The starting design was a 68-residue minibinder that laid two helices against its target, the beta subunit of an aromatic-ring-hydroxylating dioxygenase from Streptomyces. Every structure and outcome here was computed, and none was measured.

Target sequence: MENFLYKEARLLDNGKYLQWLELCADDIHYWMPGIEDRQRRDPAGTYGPERMAYFDHDRRLLKERAQHLEHPAAWSQDPPIRHLHVVSNVEVIPAGTPRNLDVHSVLILYSSRFENERHTLYARREDRLRRLKDGSLRIARRTILLQDSTLPAPSINTFL

Starting design: SREEARRILREMIQIFLSQAELYIDLYAFAVRKGDEEEQRRALRELRRVVRQFVRSYREVVRRGAAAQ

Co-folded model of the target and the binder:
Amino acid sequence: MENFLYKEARLLDNGKYLQWLELCADDIHYWMPGIEDRQRRDPAGTYGPERMAYFDHDRRLLKERAQHLEHPAAWSQDPPIRHLHVVSNVEVIPAGTPRNLDVHSVLILYSSRFENERHTLYARREDRLRRLKDGSLRIARRTILLQDSTLPAPSINTFL
Amino acid sequence: SREEARRILREMIQIFLSQAELYIDLYAFAVRKGDEEEQRRALRELRRVVRQFVRSYREVVRRGAAAQ
Repeated sequence: MENFLYKEARLLDNGKYLQWLELCADDIHYWMPGIEDRQRRDPAGTYGPERMAYFDHDRRLLKERAQHLEHPAAWSQDPPIRHLHVVSNVEVIPAGTPRNLDVHSVLILYSSRFENERHTLYARREDRLRRLKDGSLRIARRTILLQDSTLPAPSINTFL
Repeated sequence: SREEARRILREMIQIFLSQAELYIDLYAFAVRKGDEEEQRRALRELRRVVRQFVRSYREVVRRGAAAQ
């Protein structure tokens, strides 16, 4: 389990976002809610205005974003933002079926560009992993729970 | 409370700006690729984000007023 998460972190740190996408299931839901979130069970039951989220992506949108992140405009490449994903506190929980695992982890994301653009983000992640017939794993759901009340950086230029 | 509503509003603005930047970047990327379908999709998503923000803003303001 930790090797899967560490491989994922290395792909993201090296800017291999399309390769990272291959770790995602076809039906992935990638969600990073605001601080006043309701429980994740909200398929059509939002009451009042829809809650805004930093990310609420299906695989198609993840692909478009990954393609963009790997092919930035030339003017935005000098120097690139450097990311470091630190994954810890990994807990593996059976998800009621033999092919599904619930995996909780803590993420620390360090991002730097020049000496004066440095940000650190702390989050908890609640993942549903799906095991394929060949034994390989795919991320079927990722919920990212920001520790801070608001995002400490102006934007997020990688995946969490 | 009004304090809670103010905190939520600040975060909503941050989320809105982050989402808007995302779809503007995807639009610009689609233009560079000459992909008109992706251009239309990015603009549609941007409009959706704006509408979502307006609705959520009104709800937060309403809840803050009711909590007085």

Helix 1 made most of the contacts. Its Glu11 and Gln14 hydrogen-bonded to the target's Tyr54 and to nearby backbone, while its Ile15 and Gln19 met the target's stretch from Met52 to Tyr54. Farther along, the binder's Leu22, Tyr23, Leu26 and Phe29 lined the target helix bearing Leu61, Glu64 and His68. Helix 2 touched the target's Met52 and placed its own Glu38 and Arg41 beside the target's Glu64.

## Variant 1: D25E

Seemingly, the D25E variant's predicted affinity was about the same as that of the starting design. On helix 1, Asp25 had rested against the target's His68. The longer glutamate kept that contact and added a hydrogen bond to the histidine, without evident benefit. The starting design remained the running best.

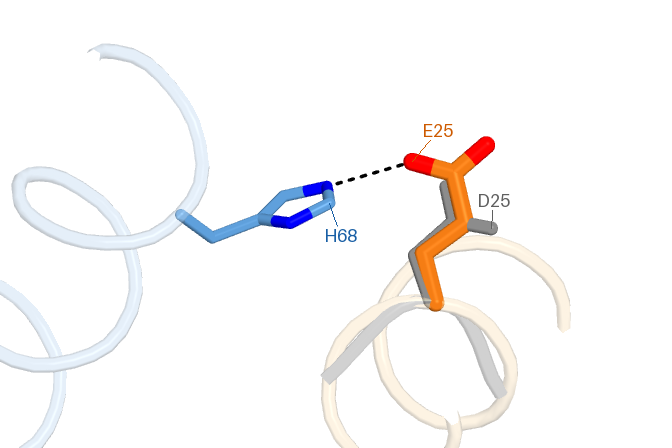
D25E beside the target's His68, with the old side chain in gray, the new one in orange and the target residue in blue. In every panel, a dashed line is a polar contact in that particular model; a bond that most other predictions lack is treated as absent in the text.

## Variant 2: E38R

Carrying E38R, the binder was predicted to bind more readily. Glu38 on helix 2 had held a negative charge near the target's Glu64. Arginine instead lay against that glutamate and hydrogen-bonded to the target's Gln67. Relief of the repulsion was a plausible cause, and this variant became the running best.

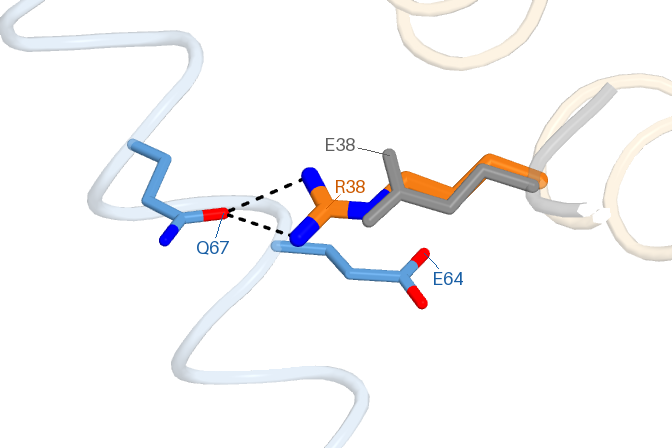
E38R with the target's Glu64 and Gln67.

## Variant 3: M12R

The takeaway for M12R was that predicted binding held roughly steady. At this helix 1 position, arginine preserved methionine's contact with the target's Met52 and formed a salt bridge to its Asp37. The binder's Glu11 also ended up near that aspartate, perhaps offsetting the attraction. The running best was unchanged.

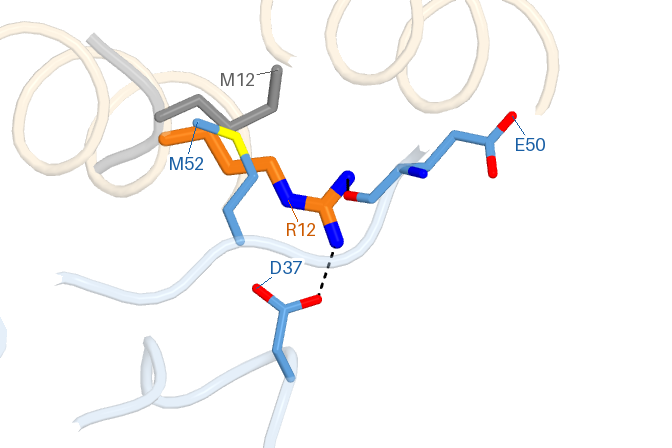
M12R with the target's Asp37, Glu50 and Met52.

## Variant 4: S18V+R58A

The expected effect of S18V+R58A on affinity was beneficial. Ser18 on helix 1 had only grazed the target's Tyr54, whereas valine settled against both Tyr54 and Phe55, aromatic partners suited to a nonpolar side chain. Position 58 on helix 2 had no lasting target contact before or after. The contacts pointed to valine, but neither mutation was tried alone. Both were carried forward.

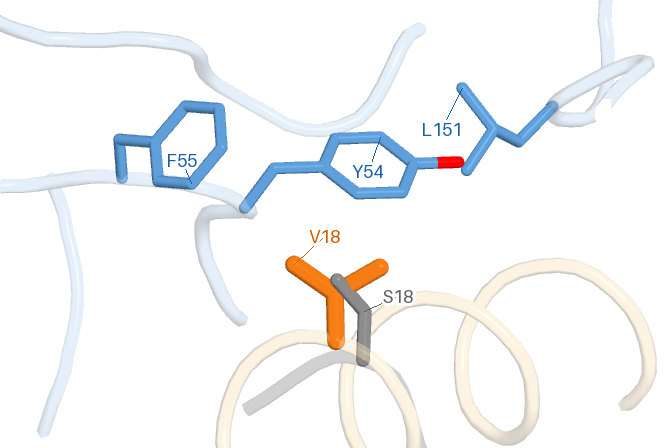
S18V with the target's Tyr54, Phe55 and Leu151.

## Variant 5: E11Y+F29R+Q52I

Introduced into the binder, E11Y+F29R+Q52I severely compromised the modelled affinity. Tyrosine at position 11 lost glutamate's hydrogen bond to the backbone of the target's Ile35, along with its contact with Gly34. The binder's Arg29 stayed against the target's Gln67 and His68 and bonded to its His71 backbone, while binder position 52 shifted from the target's Met52 to Arg51. The lost backbone bond may have mattered, but the effects could not be separated, and all were discarded.

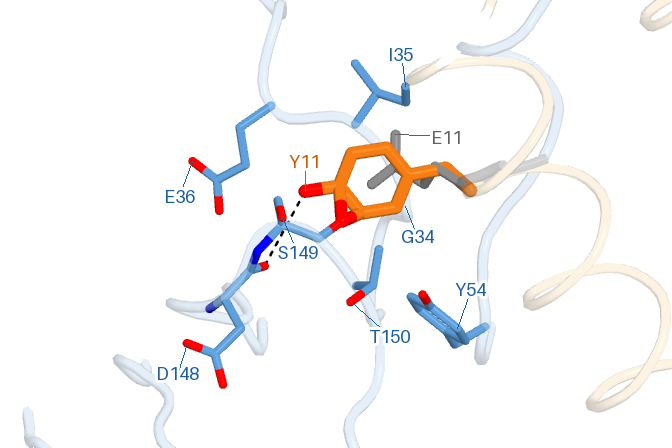
E11Y with target residues including Gly34, Ile35, Tyr54 and Thr150.

## Variant 6: L26R

Compared with the running best, L26R appeared to have far lower computed affinity. Leu26 on helix 1 had nestled against the target's Glu64 and His68, and arginine kept only the former. The binder's Phe29 also lost the target's Gln67 and His68, although binder residues Leu22 and Asp25 made new contacts with that histidine. A long, charged side chain probably fitted poorly between the helices, even with a glutamate nearby. Leucine stayed.

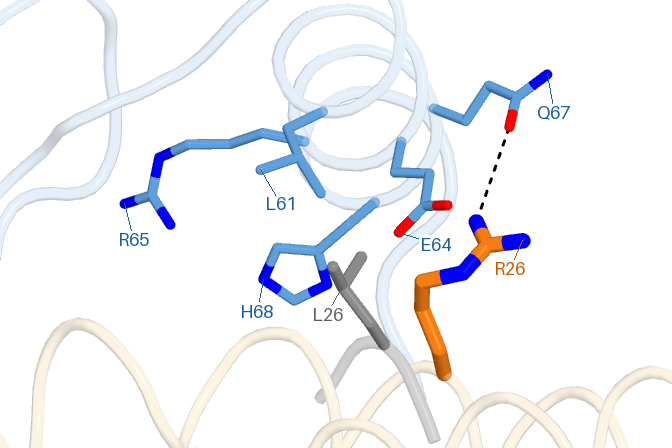
L26R with the target's Leu61, Glu64, Arg65, Gln67 and His68.

## Variant 7: I8F+Y23H

With I8F+Y23H, the binder was expected to bind much as before. On helix 1, Phe8 leaned on the target's Glu36, which isoleucine had only brushed, and His23 maintained tyrosine's contact with the target's Leu61. The binder's Leu22 traded the target's Arg65 for Phe55. The pair seemed tolerated but was not kept.

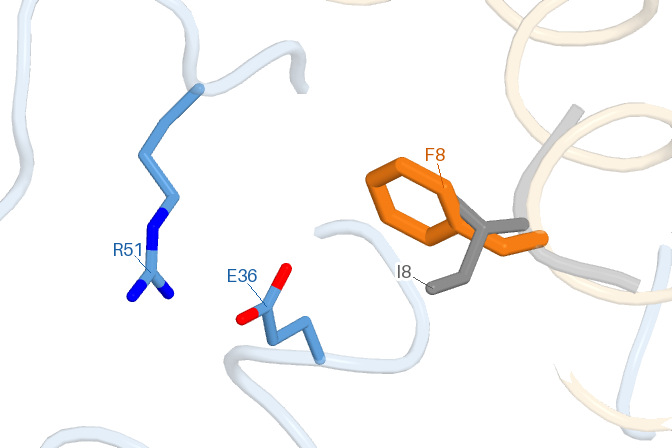
I8F with the target's Glu36 and Arg51.

## Variant 8: I15V+L26W

For I15V+L26W, the upshot was that predicted binding deteriorated sharply. On helix 1, Ile15 had covered the target's Met52, Ala53 and Tyr54, and Leu26 had met the target's Glu64 and His68. The variant could not be placed reliably on the target, so there were no new contacts to interpret. Valine may have been too short, tryptophan too bulky, or both. Neither was retained.

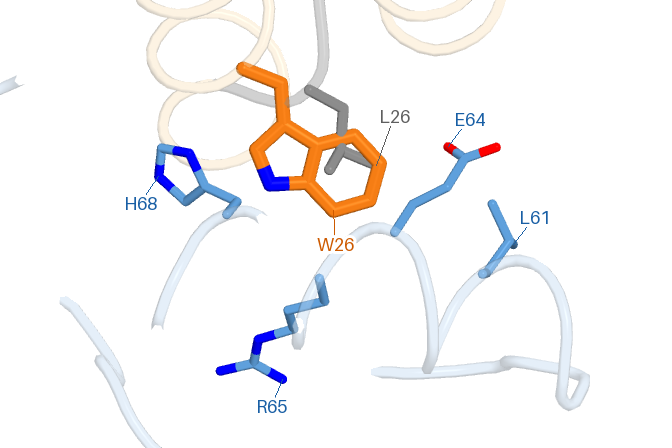
L26W with the target's Leu61, Glu64, Arg65 and His68.

## Variant 9: F16A+L26I+F29L

The modelled effect of F16A+L26I+F29L on affinity was strongly detrimental. Along helix 1, Ala16 hardly reached the target's Met52, like phenylalanine before it. The binder's Ile26 lost contact with the target's His68, and its Leu29 merely skimmed the surface that the aromatic ring had covered. The bond from binder Arg38 to target Gln67 also disappeared. The result suggested that shape mattered here as well as nonpolar character, and the set was dropped.

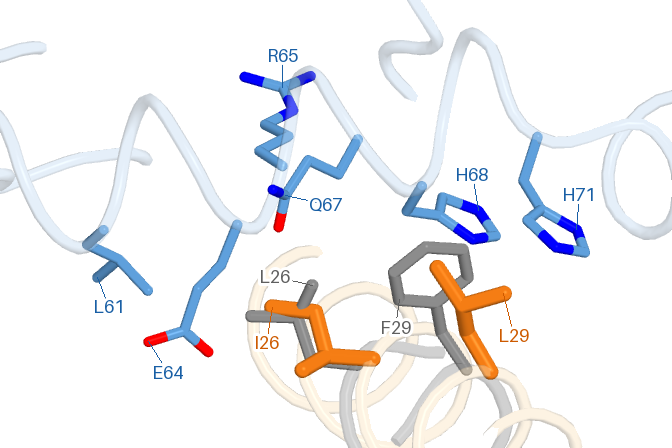
L26I+F29L with target residues including Glu64, Gln67, His68 and His71.

## Variant 10: M12R+F16L+A42H

Built into the binder, M12R+F16L+A42H gave an improved predicted affinity. On helix 1, Arg12 formed a salt bridge with the target's Glu36 and lay against its Pro49 and Met52, while binder Leu16 engaged that methionine more fully than phenylalanine had. On helix 2, His42 hydrogen-bonded to the target's Glu64, where alanine had made no lasting contact.

Elsewhere, the target's Arg51 paired with the binder's Glu45 but neared its like-charged Arg48. Binder Val18 lost target Phe55, and binder Leu26 lost target Glu64. M12R alone had been neutral in an earlier background, so the gain probably involved its companions. This variant became the running best.

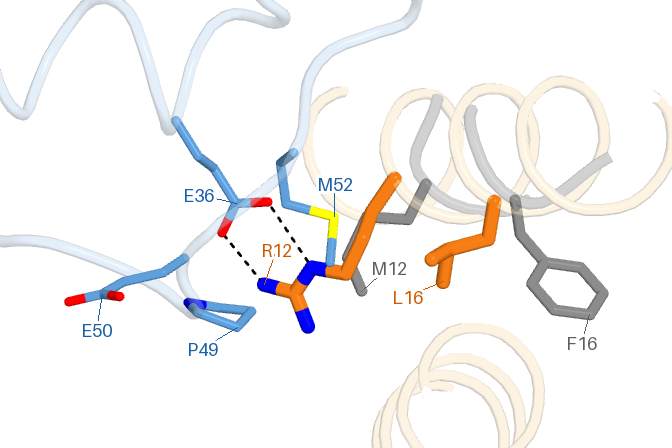
M12R+F16L with the target's Glu36, Pro49, Glu50 and Met52.

## Variant 11: Q19W

Seemingly, the Q19W variant's computed affinity was lower than that of the running best. Gln19 on helix 1 had hydrogen-bonded to the target backbone at Arg51 and Ala53. Tryptophan bonded at Ala53 and Tyr54 and spread over the target from Tyr54 to His57, reaching Leu61. However, the binder's Arg12, Leu16 and Arg32 lost contacts with the target's Pro49, Met52 and His71, respectively. Accommodating the large ring may have disturbed the wider fit, and glutamine stayed.

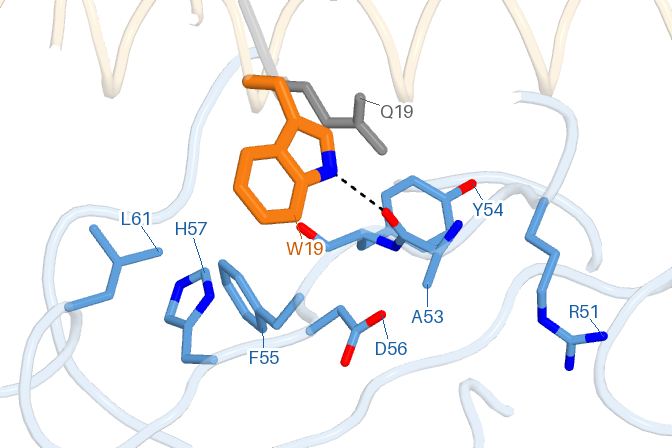
Q19W with the target's Arg51, Ala53 through His57, and Leu61.

## Variant 12: V31I

Bearing V31I, the binder was predicted to bind about as before. Neither valine nor isoleucine at this helix 1 position made sustained contact with the target, so the extra carbon presumably had little to act on. The mutation was not adopted.

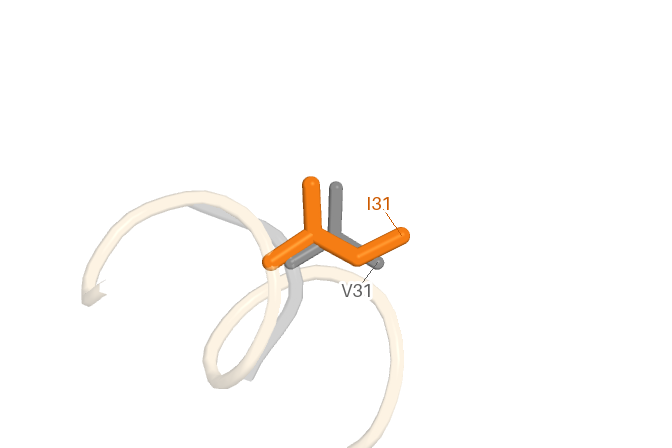
V31I, with no target residue near enough to be drawn.

## Variant 13: Q19W+E21D

The takeaway for Q19W+E21D was that modelled binding deteriorated greatly. The binder's Trp19 again bonded to the target's Ala53 and Tyr54 backbone, and binder Arg12 and Leu16 again lost target Pro49 and Met52. This time the binder's Val18 also left the target's Tyr54. Position 21 on helix 1 only grazed the target's Pro154 and Ser155 with either acid, so its contacts did not explain the larger drop. Both mutations were discarded.

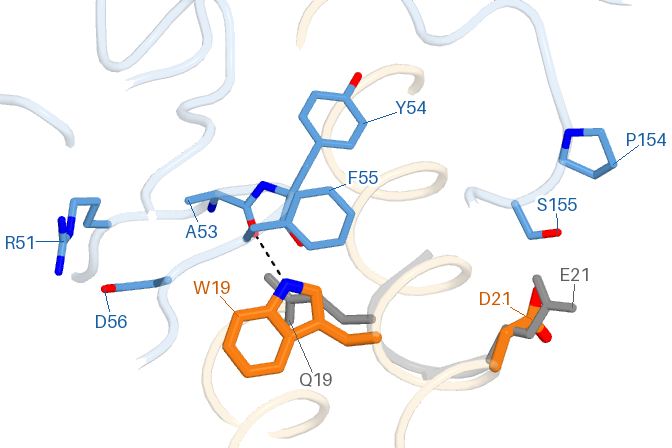
Q19W+E21D with target residues including Ala53, Tyr54, Asp56, Pro154 and Ser155.

## Variant 14: R32N

Essentially no effect on affinity was expected from R32N. Arg32, near the end of helix 1, had bonded to the target's His71 backbone and touched its Ala73. The shorter asparagine kept neither contact, suggesting that this edge of the interface contributed little. The running best retained arginine.

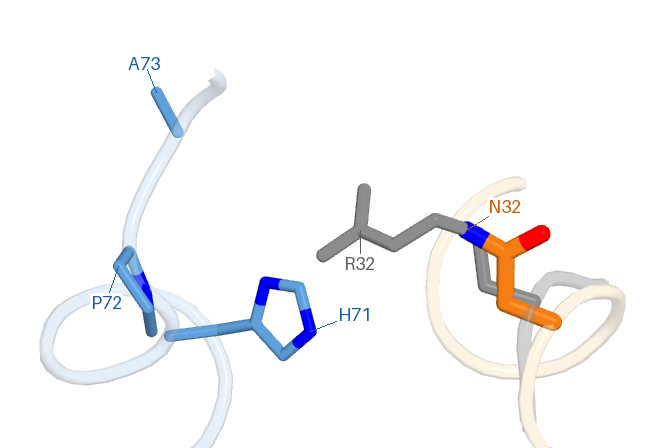
R32N with the target's His71, Pro72 and Ala73.

## Variant 15: E11N+Q19W+K33M

Introduced together, E11N+Q19W+K33M compromised the predicted affinity. On helix 1, asparagine at position 11 gave up the target's Gly34 and Ile35 for a bond to its Ser149 backbone. The binder's Trp19 again lacked the bond to the target's Arg51, and binder Ile15 lost target Ala53. The binder's Met33 reached the target's His71, which lysine had not held. The decline resembled that of Q19W alone, leaving the other mutations' roles uncertain. None was kept.

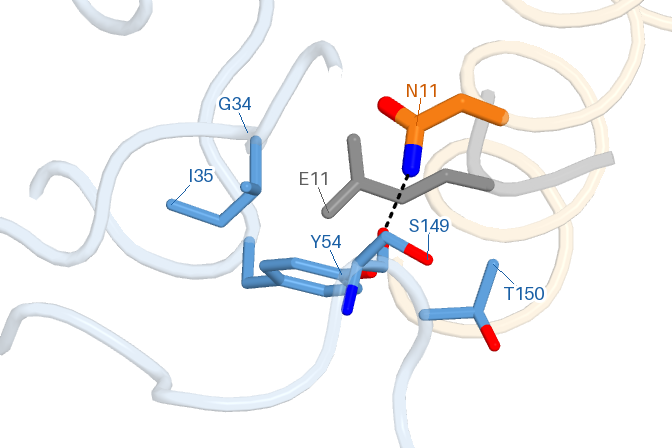
E11N with the target's Gly34, Ile35, Tyr54, Ser149 and Thr150.

## Variant 16: R38S

The R38S variant's computed affinity appeared to match that of the running best. Arg38 on helix 2 had made a salt bridge with the target's Glu64 and a hydrogen bond to its Gln67, whereas serine simply hydrogen-bonded to that glutamate. This suggested that the earlier gain from E38R came largely from removing a negative charge, although the background had since changed. Arginine stayed.

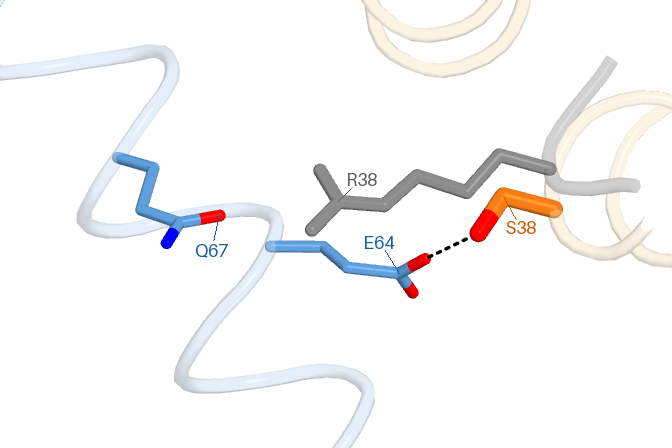
R38S with the target's Glu64 and Gln67.

## Variant 17: R41Y+R48A+Q52N

With R41Y+R48A+Q52N, the binder was predicted to bind less readily. On helix 2, Tyr41 and Ala48 made no lasting target contact. This removed like-charge encounters with the target's Arg60 and Arg51, but also the packing against them and a salt bridge to its Glu64. The binder's Asn52 lost glutamine's bond to the target's Glu50 backbone and its contact with Met52, while binder Arg12 switched from target Glu36 to Asp37. The losses apparently outweighed any relief of repulsion, and the set was dropped.

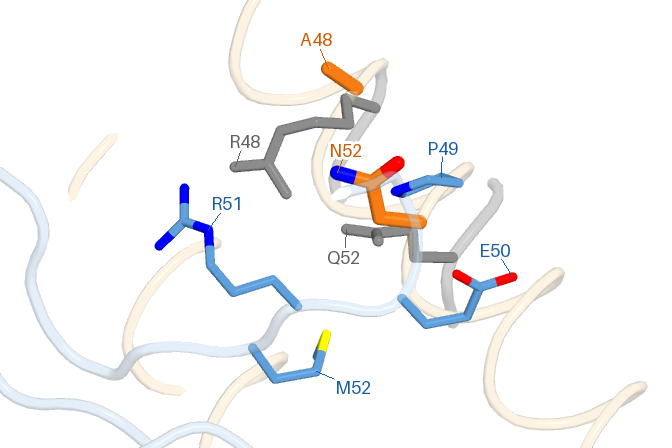
Q52N+R48A with the target's Pro49, Glu50, Arg51 and Met52.

## The final design

The overall best was variant 10, carrying M12R+F16L+S18V+E38R+A42H+R58A. Its predicted binding was far better than that of the starting design, and its interface was modelled with confidence.

Final sequence: SREEARRILRERIQILLVQAELYIDLYAFAVRKGDEERQRRHLRELRRVVRQFVRSYAEVVRRGAAAQ

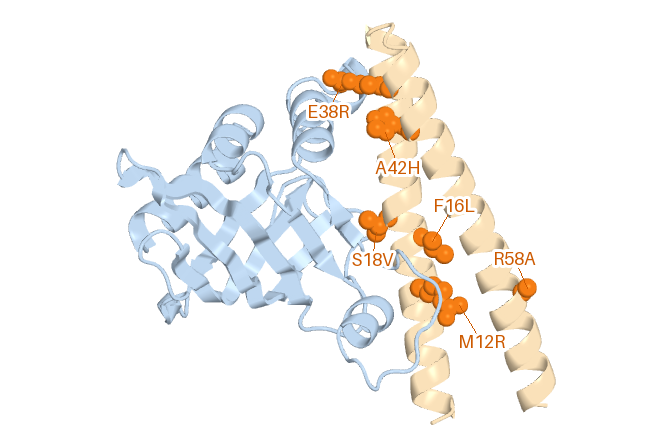
The whole final complex, with the target in pale blue, the binder in pale orange and the side chains that differ from the start as orange spheres.

## What this target wants

The predictions favored a closely fitted nonpolar face on helix 1. The binder's Ile15, Leu16 and Val18 covered the target from Met52 to Tyr54, while its Leu22, Leu26 and Phe29 lined the target's Arg65, Gln67 and His68. The favored designs also kept polar side chains that reached target backbone: binder Glu11, Gln14, Gln19 and Gln52. Several of these positions were changed only in combination or never, so their individual weight remained uncertain.

Around the target's Glu64, the predictions favored positive or hydrogen-bonding partners. Arginine or serine served at binder position 38, accompanied by Arg41 and His42. The best design also paired its Arg12 with the target's Glu36 and its Glu45 with the target's Arg51.

The predictions argued against an acid at binder position 38, tryptophan at 19, and replacing Leu26, since every variant that altered this leucine fared far worse. They also disfavored stripping helix 2 of its long polar side chains at 41, 48 and 52 together. An added hydrogen bond, salt bridge or large ring did not by itself ensure better predicted binding, which seemed to depend on preserving the fit along the whole interface.